Client: How does a small helical protein grip a surface that is basic in some places, greasy in others, and lined with loops offering polar backbone groups? That is the problem at this site on a DUF1697 domain-containing protein from Micrococcales. My binder is a 94-residue minibinder.
The target sequence: MPVWIGFLRAVNVGKRQVRMASLRTLLEADGYEDVETHIQSGNLKVRSSTRSAAKVEADLRRAISAEFGFDVPVVVRTPAQLRTLADEAEALDSPIAADAKRYVTFMTGDLDPEGVAALHEWDVATEGARVVGNDVVLFLSDGVQAAKLSNTRIEKLTGAVGTARNITVVRALAEKWGG
The starting binder, which is the first lead: SSKIAKSLKELLKNILKFLPEEEYDEEERDEVLEEFFIEFYFNLPEDVTDEQLKKIRKIFKKVASFVNKGEFEELEKFIDSLDDEEFKEFFEDQ

This is the structural model for those sequences.
């Protein structure tokens, strides 16, 4: 059965609480195998006989939303996709300061090509973006608190839903669950 | 608005709830903390003011200091202090 790496959007930052132990129990009861989670921001690994990323995303979103009582968007990647993304995101030349911090916004759905162009042409001295595969690598020199390229802004530009992680978390997940 | 203040307090309560968990080493604790901050900042309304952002940043610096020092009782007291009228009014549109 294929392995899927899932990223939950916006859990545990407000009233939308998802306890990781409850999440694991739900997924095991729903027939997913080899269920693991990593930290409270909602990073998960499952095995499923489903071979479509879009179907796995929809199935996870449906099951999790029904269990916890609010909508939880989910983005999935394969272990190989996660490893490639981690490697490529780290290898990119920064479009701003060389020591800018890096973040990955994992996107579900196709990215509007005009939105991708807008991200690449983003003209702010303290932040930049590059699309790698179907994900956005964000470079910030003034921290996330100053960023104009929020999840909401990236979603407006690209027409897709996204959730962000620090590059160090992405690397840790690639080492733990990557292909 | 008051939604920002409410959301901020909810975030800080979740940090207090999840960060003392014994399974995290120091690096994982820092990662969890930053992931909470990322999700909060990246989902703020677009009309948030620079002054509101500055206040949020000061709060997060203080929270990070408590967490790094393992001062979770002090963090809880700090979070409880954020119920006052001055804090709530700061995030309301007037």
């Amino acid at each position: 059965m294929p392995v899927w790496i899932g990223f939950l959007r916006a859990v545990n930052v407000g009233k939308r609480q998802v306890r990781m132990a409850s999440l694991r129990t739900l997924l095991e009861a729903d027939g997913y195998e080899d269920v693991e989670t990593h930290i409270q921001s909602g990073n998960l690994k499952v095995r499923s006989s489903t071979r479509s990323a879009a179907k796995v995303e929809a199935d996870l979103r449906r099951a999790i939303s029904a269990e916890f009582g609010f909508d939880v968007p989910v983005v999935v990647r394969t272990p190989a996709q996660l490893r490639t993304l981690a490697d490529e995101a780290e290898a990119l030349d920064s479009p701003i300061a060389a020591d800018a911090k890096r973040y990955v916004t994992f996107m579900t759905g196709d990215l509007d090509p005009e939105g991708v162009a807008a991200l690449h042409e983003w003209d702010v001295a303290t932040e930049g973006a590059r699309v790698v595969g179907n994900d956005v690598v964000l470079f910030l020199s003034d921290g996330v608190q100053a960023a104009k390229l929020s999840n909401t802004r990236i979603e407006k530009l690209t027409g897709a839903v996204g959730t962000a992680r620090n590059i160090t978390v992405v690397r840790a997940l690639a080492e733990k669950w990557g292909g | 608005s008051s939604k920002i203040a409410k959301s901020l307090k909810e975030l800080l309560k979740n940090i207090l709830k999840f960060l003392p968990e014994e399974e995290y080493d120091e690096e994982e604790r820092d990662e969890v903390l930053e992931e909470f901050f990322i999700e909060f900042y990246f989902n703020l309304p677009e009309d948030v003011t620079d002054e509101q952002l500055k206040k949020i940043r000061k709060i997060f610096k203080k929270v990070a200091s408590f967490v790094n020092k393992g001062e979770f009782e002090e963090l809880e007291k700090f979070i409880d202090s954020l119920d006052d009228e001055e804090f709530k009014e700061f995030f309301e549109d007037q």

Consultant: Acids can pair with the basic residues, apolar side chains can cover the greasy ones, and polar groups must find partners. Keep in mind that the complexes and the verdicts on binding are all computed from predicted structures, not measured.

Client: I'm deciding whether to order the first mutant: serine 7 to aspartate on helix 1, with glutamate 35 to glutamine on helix 2. Does it bind better or worse than the current lead?

Consultant: Better; binding is predicted to improve, and this becomes the lead. Glu35 pairs with the target's Arg165, packs on Ser41 and Val169, and bonds to the backbone of Asn166. Gln35 keeps Ser41 and bonds to the backbone of Ala164 instead. Residue 7 goes from grazing Val13 to no steady contact. A salt bridge disappears, so the contacts don't explain the gain, and the two mutations aren't separated.

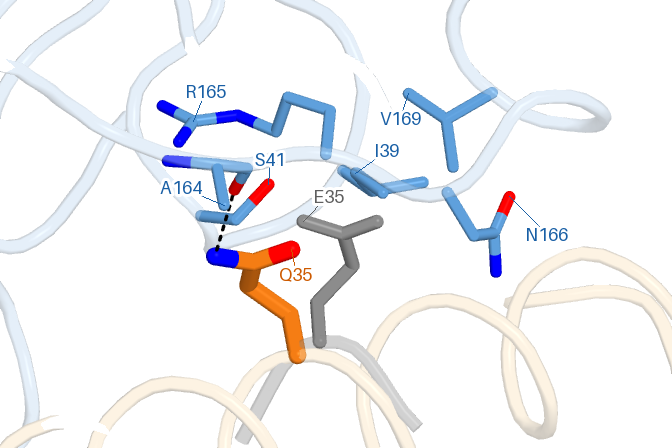
Glutamate 35 to glutamine, with the old side chain in gray, the new one in orange and target residues including Ser41, Ala164 and Arg165 in blue. In every panel, a dashed line is a polar contact in that particular model; the discussion ignores those that don't recur across predictions.

Client: Is valine 32 to isoleucine with tyrosine 41 to isoleucine, both on helix 2, bad news for binding?

Consultant: Yes, it's predicted to be bad news, so the lead stays. Ile32 still packs on the target's Ile39, and Ile41 still touches Val144 and Gln145, as Tyr41 does. At the other end, Phe18 loses its packing on Asn12 and Gln17. One possible reason is the loss of the aromatic ring at 41, but the mutations come as a pair.

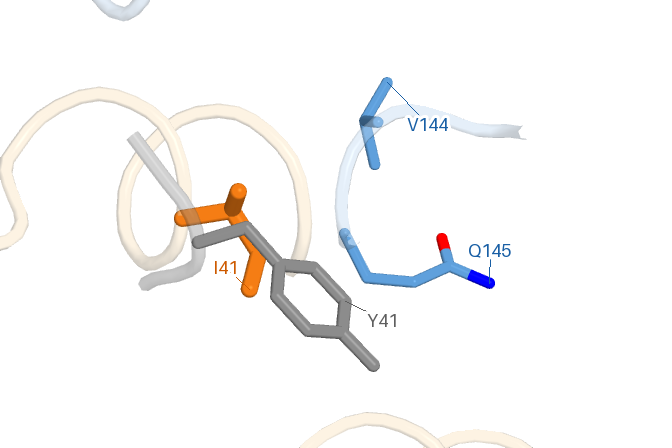
Tyrosine 41 to isoleucine beside the target's Val144 and Gln145.

Client: We're choosing which designs to keep. Should glutamine 35 back to glutamate, with tyrosine 41 to phenylalanine, bind worse than the current lead?

Consultant: Yes, worse, by the prediction; the lead is unchanged. Glu35 recovers its salt bridge with the target's Arg165 and its bonds to Asn166, while Phe41 keeps Val144 and Gln145. The contact list grows, yet the verdict falls, so counting contacts doesn't explain it. Either mutation could be responsible.

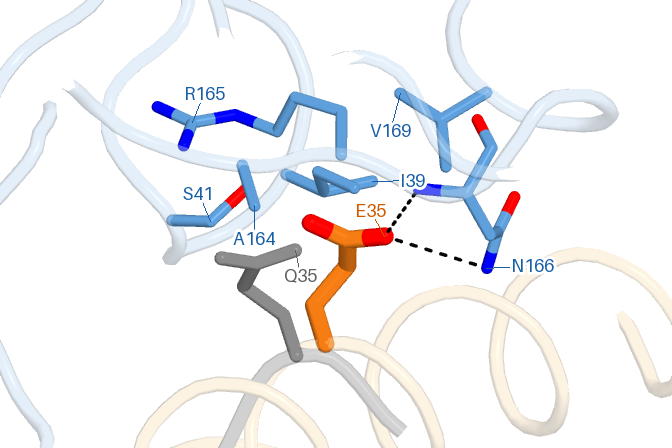
Glutamine 35 to glutamate near target residues Ser41, Arg165, Asn166 and Val169.

Client: Good or bad for binding: glutamate 21 to isoleucine on helix 1, plus glutamate 34 to arginine on helix 2?

Consultant: Bad, and by a wide margin in the prediction. The lead stays. In it, Glu21 pairs with the target's Arg19, and Glu34 hydrogen-bonds to Tyr103 and Asn166. The mutant's interface isn't predicted reliably enough to read new contacts. Both mutations remove an acid that has a polar partner, which is a likely cause, though their shares are unknown.

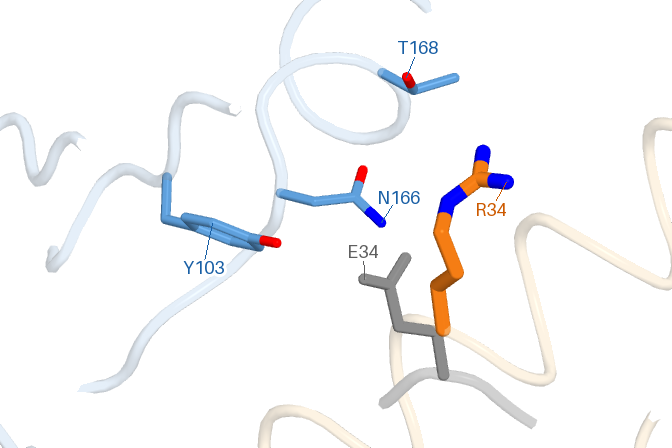
Glutamate 34 to arginine near the target's Tyr103, Asn166 and Thr168.

Client: Next, glutamine 35 to leucine and phenylalanine 36 to tyrosine, neighbours on helix 2. Better or worse than the current lead?

Consultant: Much worse, as modelled, and it's set aside. Gln35 packs on the target's Ser41 and bonds to the backbone of Ala164; Phe36 packs on Asn12. The model gives no trustworthy placement for the replacements. Leucine can't make glutamine's hydrogen bond, which may contribute, but the effect of Tyr36 can't be split off.

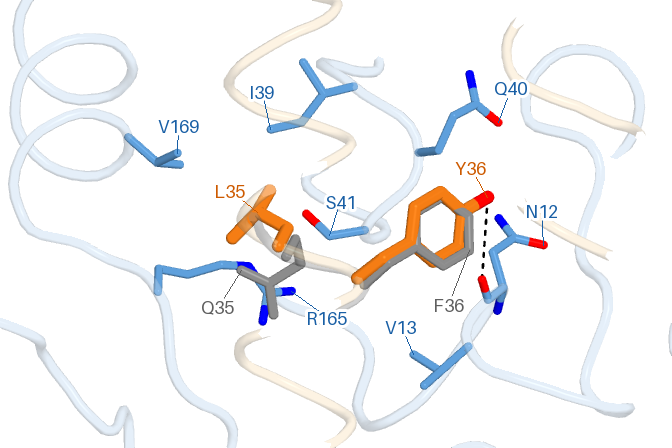
Glutamine 35 to leucine and phenylalanine 36 to tyrosine, near target residues Asn12, Ile39, Ser41 and Arg165.

Client: Would a triple mutant be bad news: glutamate 21 to methionine, glutamate 31 to tyrosine and glutamate 34 to leucine?

Consultant: Yes, very bad news according to the prediction; the lead holds. Before the change, Glu21 pairs with the target's Arg19, Glu31 packs on Thr168 and Val169, and Glu34 bonds to Tyr103 and Asn166. Afterwards the interface is too uncertain to interpret. Three acids vanish from a surface rich in basic and polar groups, a plausible cause that no single mutation can claim.

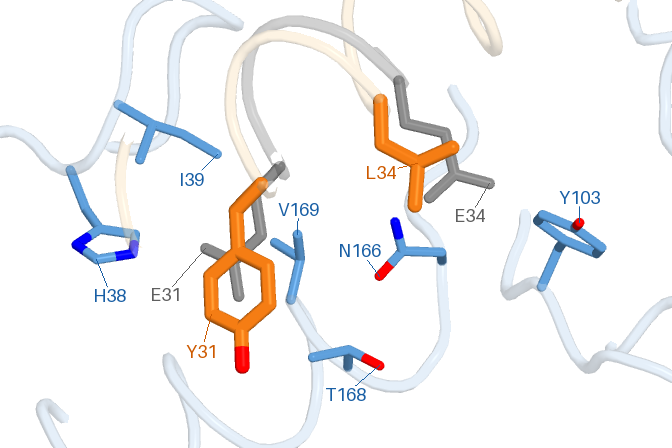
Glutamate 31 to tyrosine and glutamate 34 to leucine, near the target's His38, Tyr103, Asn166 and Val169.

Client: Should phenylalanine 18 to tyrosine on helix 1, with glutamate 39 to methionine on helix 2, bind worse than the current lead?

Consultant: Yes, far worse is the expectation, and the lead remains. Phe18 packs on the target's Asn12, Gln17 and Arg19; Glu39 packs on Ala10 and Val13. No dependable new pose emerges. Methionine removes a negative charge close to basic residues, which may hurt, but Tyr18 may matter too.

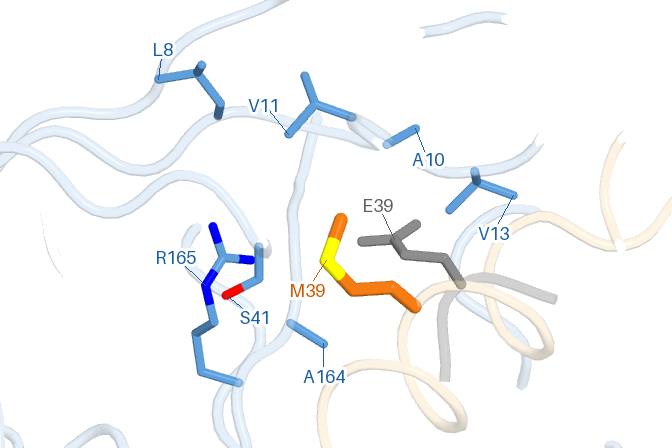
Glutamate 39 to methionine near target residues Ala10, Val13, Ser41 and Arg165.

Client: Good or bad for binding: glutamate 31 to valine with tyrosine 41 to tryptophan?

Consultant: Neither; predicted binding is about the same, so the lead isn't replaced. Val31 keeps the target's Thr168 but drops Val169, while its backbone bonds to Asn166. Trp41 still packs on Val144 and Gln145, and its side chain adds a bond to the backbone of Val144. Tryptophan is also a large aromatic, which may be why it's tolerated here.

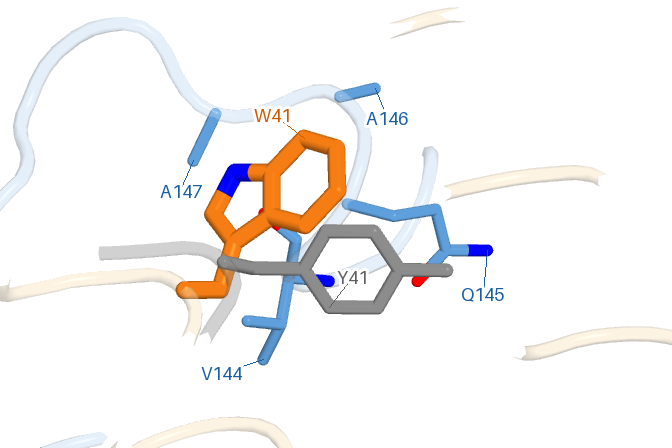
Tyrosine 41 to tryptophan beside the target's Val144, Gln145, Ala146 and Ala147.

Client: Does phenylalanine 18 to isoleucine on helix 1, with glutamate 73 to aspartate on helix 4, bind better or worse than the current lead?

Consultant: Better, on the prediction, and it takes over as lead. Ile18 still packs on the target's Asn12, gives up Gln17 and Arg19, and gains Gln40. Residue 73 has no steady target contact either way. Lys17 and Tyr24 each lose a hydrogen bond, to Gln17 and Gln40, so the contacts leave the improvement unexplained.

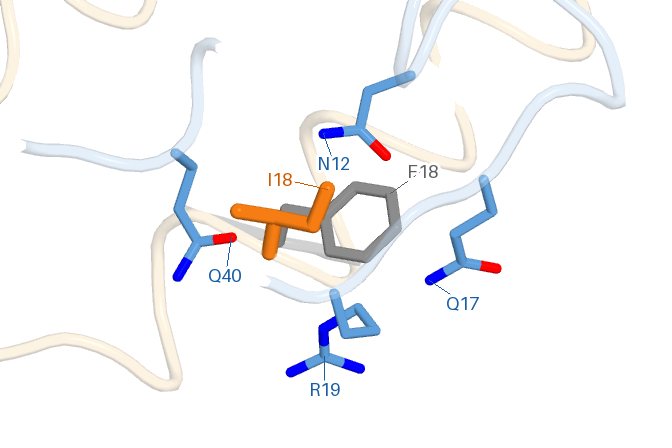
Phenylalanine 18 to isoleucine near the target's Asn12, Gln17, Arg19 and Gln40.

Client: Is arginine 57 to histidine, alone on helix 3, bad news for binding?

Consultant: No, it's predicted to be good news, and this mutant becomes the lead. Arg57 only grazes the target's Gln145; His57 packs on it. The mutation stands alone, so the gain is its own. A likely reason is that histidine's compact ring suits an uncharged neighbour better than arginine's long, charged chain.

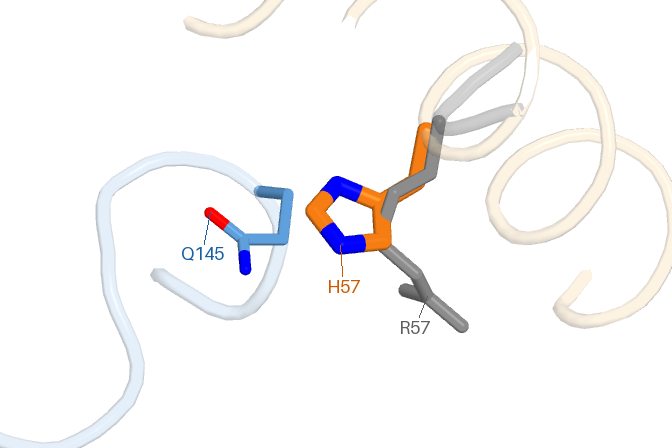
Arginine 57 to histidine beside the target's Gln145.

Client: Should asparagine 43 to aspartate, a single change on helix 2, bind worse than the current lead?

Consultant: No, about the same is expected, so the lead stays with asparagine. Asn43 hydrogen-bonds to the target's Arg9, and Asp43 forms a salt bridge with it. Opposite charges suit each other, but here the swap brings no predicted net benefit.

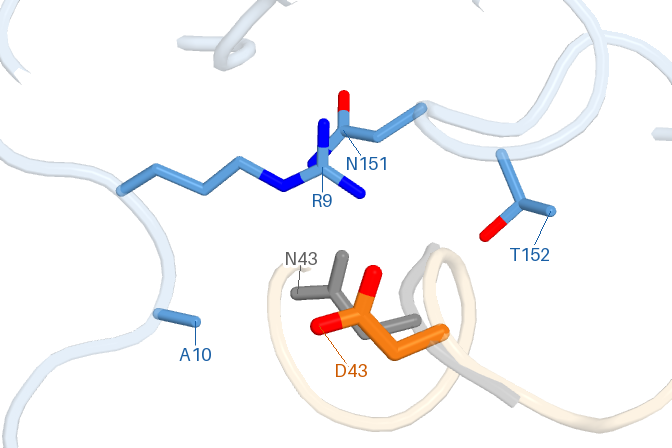
Asparagine 43 to aspartate near the target's Arg9, Ala10, Asn151 and Thr152.

Client: Good or bad for binding: tyrosine 41 to methionine, by itself?

Consultant: Bad, in the prediction, and it isn't carried forward. Tyr41 packs on both Val144 and Gln145 of the target; Met41 keeps only Gln145. Glu31 and Glu46 pick up contacts with Thr168 and Thr152, but they don't rescue it. With no other mutation present, the loss belongs to this one, probably because methionine lacks the broad aromatic ring.

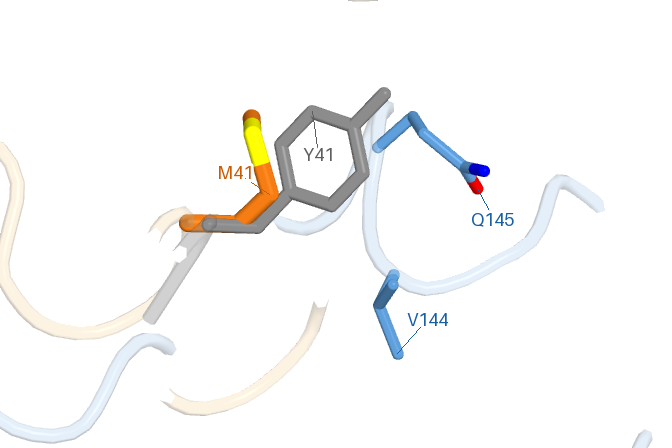
Tyrosine 41 to methionine beside the target's Val144 and Gln145.

Client: What about glutamine 35 to phenylalanine with phenylalanine 42 to tyrosine, both on helix 2? Better or worse than the current lead?

Consultant: Far worse, as computed, and the lead stands. Phe42 packs into a mostly greasy pocket formed by the target's Leu138, Val144, Ala147, Ser150, Asn151 and Ala164. Gln35 bonds to the backbone of Ala164. The new arrangement can't be read with confidence. Tyrosine brings a hydroxyl into that pocket, a possible cost, but Phe35 is equally open to suspicion.

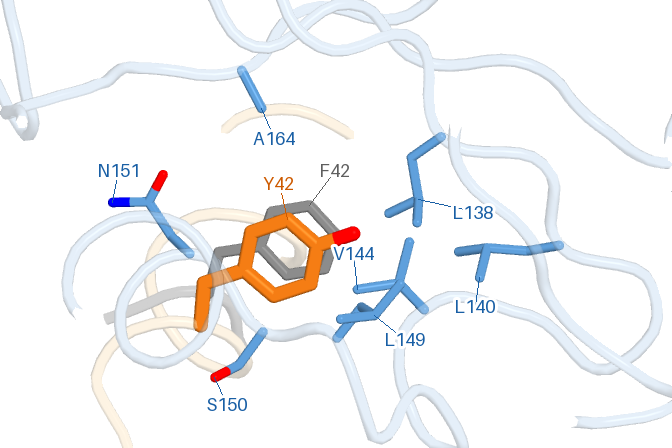
Phenylalanine 42 to tyrosine among the target's Leu138, Leu140, Val144, Ser150, Asn151 and Ala164.

Client: Is a mutant with tyrosine 41 to alanine, histidine 57 to phenylalanine and glutamate 92 to aspartate bad news?

Consultant: Yes, binding is predicted to drop, and the lead is kept. Ala41 only just reaches the target's Val144 and loses Gln145. Phe57 packs on both, and residue 92, in a loop, has no steady contact before or after. Alanine is probably too small to replace tyrosine's coverage, though the three mutations aren't tested apart.

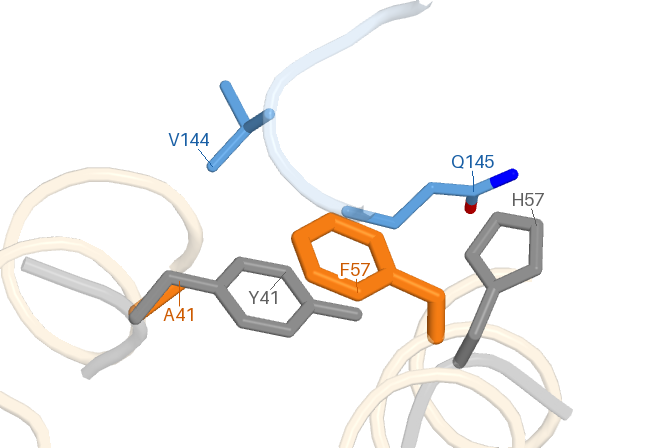
Tyrosine 41 to alanine and histidine 57 to phenylalanine beside the target's Val144 and Gln145.

Client: Should glutamate 31 to serine with glutamate 39 to glutamine bind worse than the current lead?

Consultant: Yes, worse, according to the model; no change of lead. Ser31 trades the target's Val169 for Thr168 and hydrogen bonds to Asn166. Glu39 has a salt bridge with Arg165 and a bond to the backbone of Ala10; Gln39 bonds to the backbone of Val11 instead. Neutral glutamine can't form that salt bridge, which may count against it, but Ser31 shares the uncertainty.

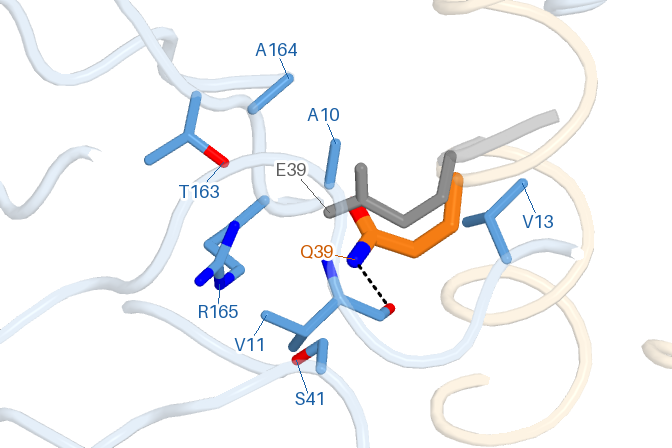
Glutamate 39 to glutamine near the target's Ala10, Val11, Val13 and Arg165.

Client: Good or bad for binding: tyrosine 24 to phenylalanine in a loop, glutamate 39 to leucine on helix 2 and glutamate 46 to arginine in a loop?

Consultant: Bad, and severely so in the prediction; it's dropped. Phe24 loses the target's Ile39. Leu39 packs on Val13 and Ser41 but loses the salt bridge with Arg165. Glu46 pairs with Arg153 and Lys156, whereas Arg46 has no steady contact. Putting a positive charge near two others is a likely penalty, though all three changes could contribute.

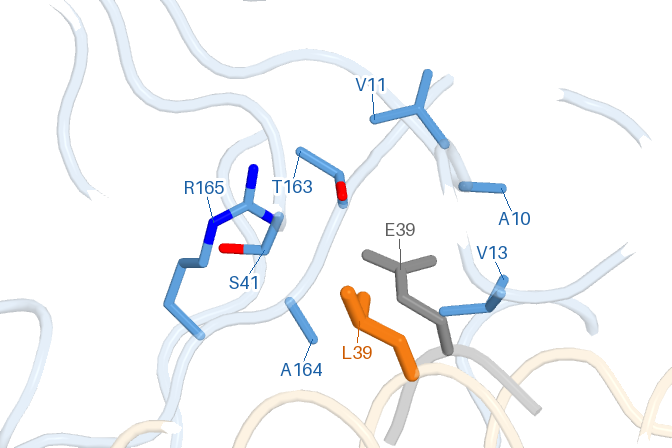
Glutamate 39 to leucine near the target's Ala10, Val13, Ser41 and Arg165.

Client: Does glutamate 10 to aspartate on helix 1, with glutamate 39 to aspartate and asparagine 43 to aspartate on helix 2, bind better or worse than the current lead?

Consultant: Better; predicted binding improves, and this is the new lead. Asp10 still packs on the target's Gly14. Asp39 keeps Ala10 but gives up Val13 and the Arg165 salt bridge. Asp43 pairs with Arg9 and also bonds to Asn151. Glu31 now reaches His38 and Ile39. Asp43 alone makes no predicted difference, so it doesn't account for the gain by itself; the rest can't be divided.

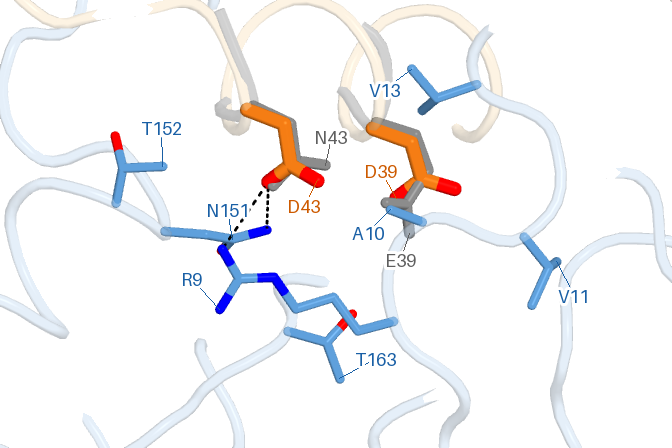
Glutamate 39 to aspartate and asparagine 43 to aspartate near the target's Arg9, Ala10, Val13, Asn151 and Thr152.

Client: So which design is the overall best?

Consultant: That last mutant, predicted to bind far better than the starting design.
Its sequence: SSKIAKDLKDLLKNILKILPEEEYDEEERDEVLEQFFIDFYFDLPEDVTDEQLKKIHKIFKKVASFVNKGEFDELEKFIDSLDDEEFKEFFEDQ

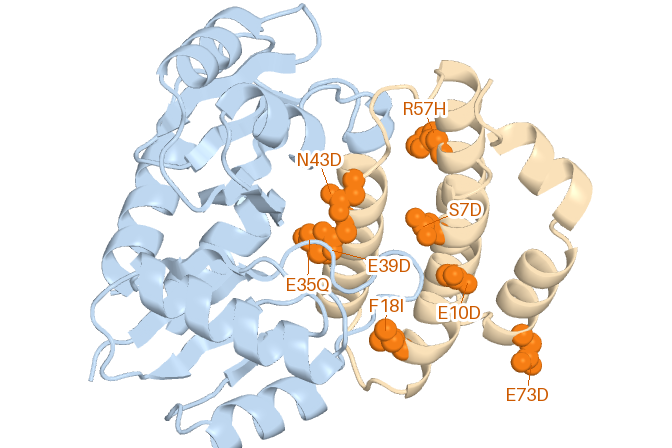
The whole final complex, with the target in pale blue, the binder in pale orange, and side chains that differ from the start as orange spheres.

Client: What does this target want from a binder?

Consultant: The predictions favor a helix 2 that mixes greasy and acidic side chains. Phe42 fills the apolar pocket, and position 41 favors a large aromatic over Val144 and Gln145: tyrosine, with tryptophan apparently tolerated. Methionine is worse there on its own; isoleucine, phenylalanine and alanine also fare worse, but in combinations.

Keep acids where they have partners: Glu34 by Tyr103 and Asn166, Glu21 by Arg19, and Glu46 by Arg153 and Lys156. Every mutant that replaces one of these is predicted far worse, always alongside other changes. At 43, asparagine and aspartate both suit Arg9. At 39, stay acidic: aspartate appears in the best design, while methionine, glutamine and leucine appear only in losing ones.

Position 35 favors glutamine, which bonds to the backbone of Ala164, over glutamate, leucine or phenylalanine, though none is tested alone. Isoleucine at 18 and histidine at 57 are favored too, and only the histidine is proven by a single change within the predictions.

Avoid swapping partnered acids for greasy or positive side chains, and avoid shrinking the aromatic at 41. And don't judge by contact count: some predicted gains come with fewer contacts.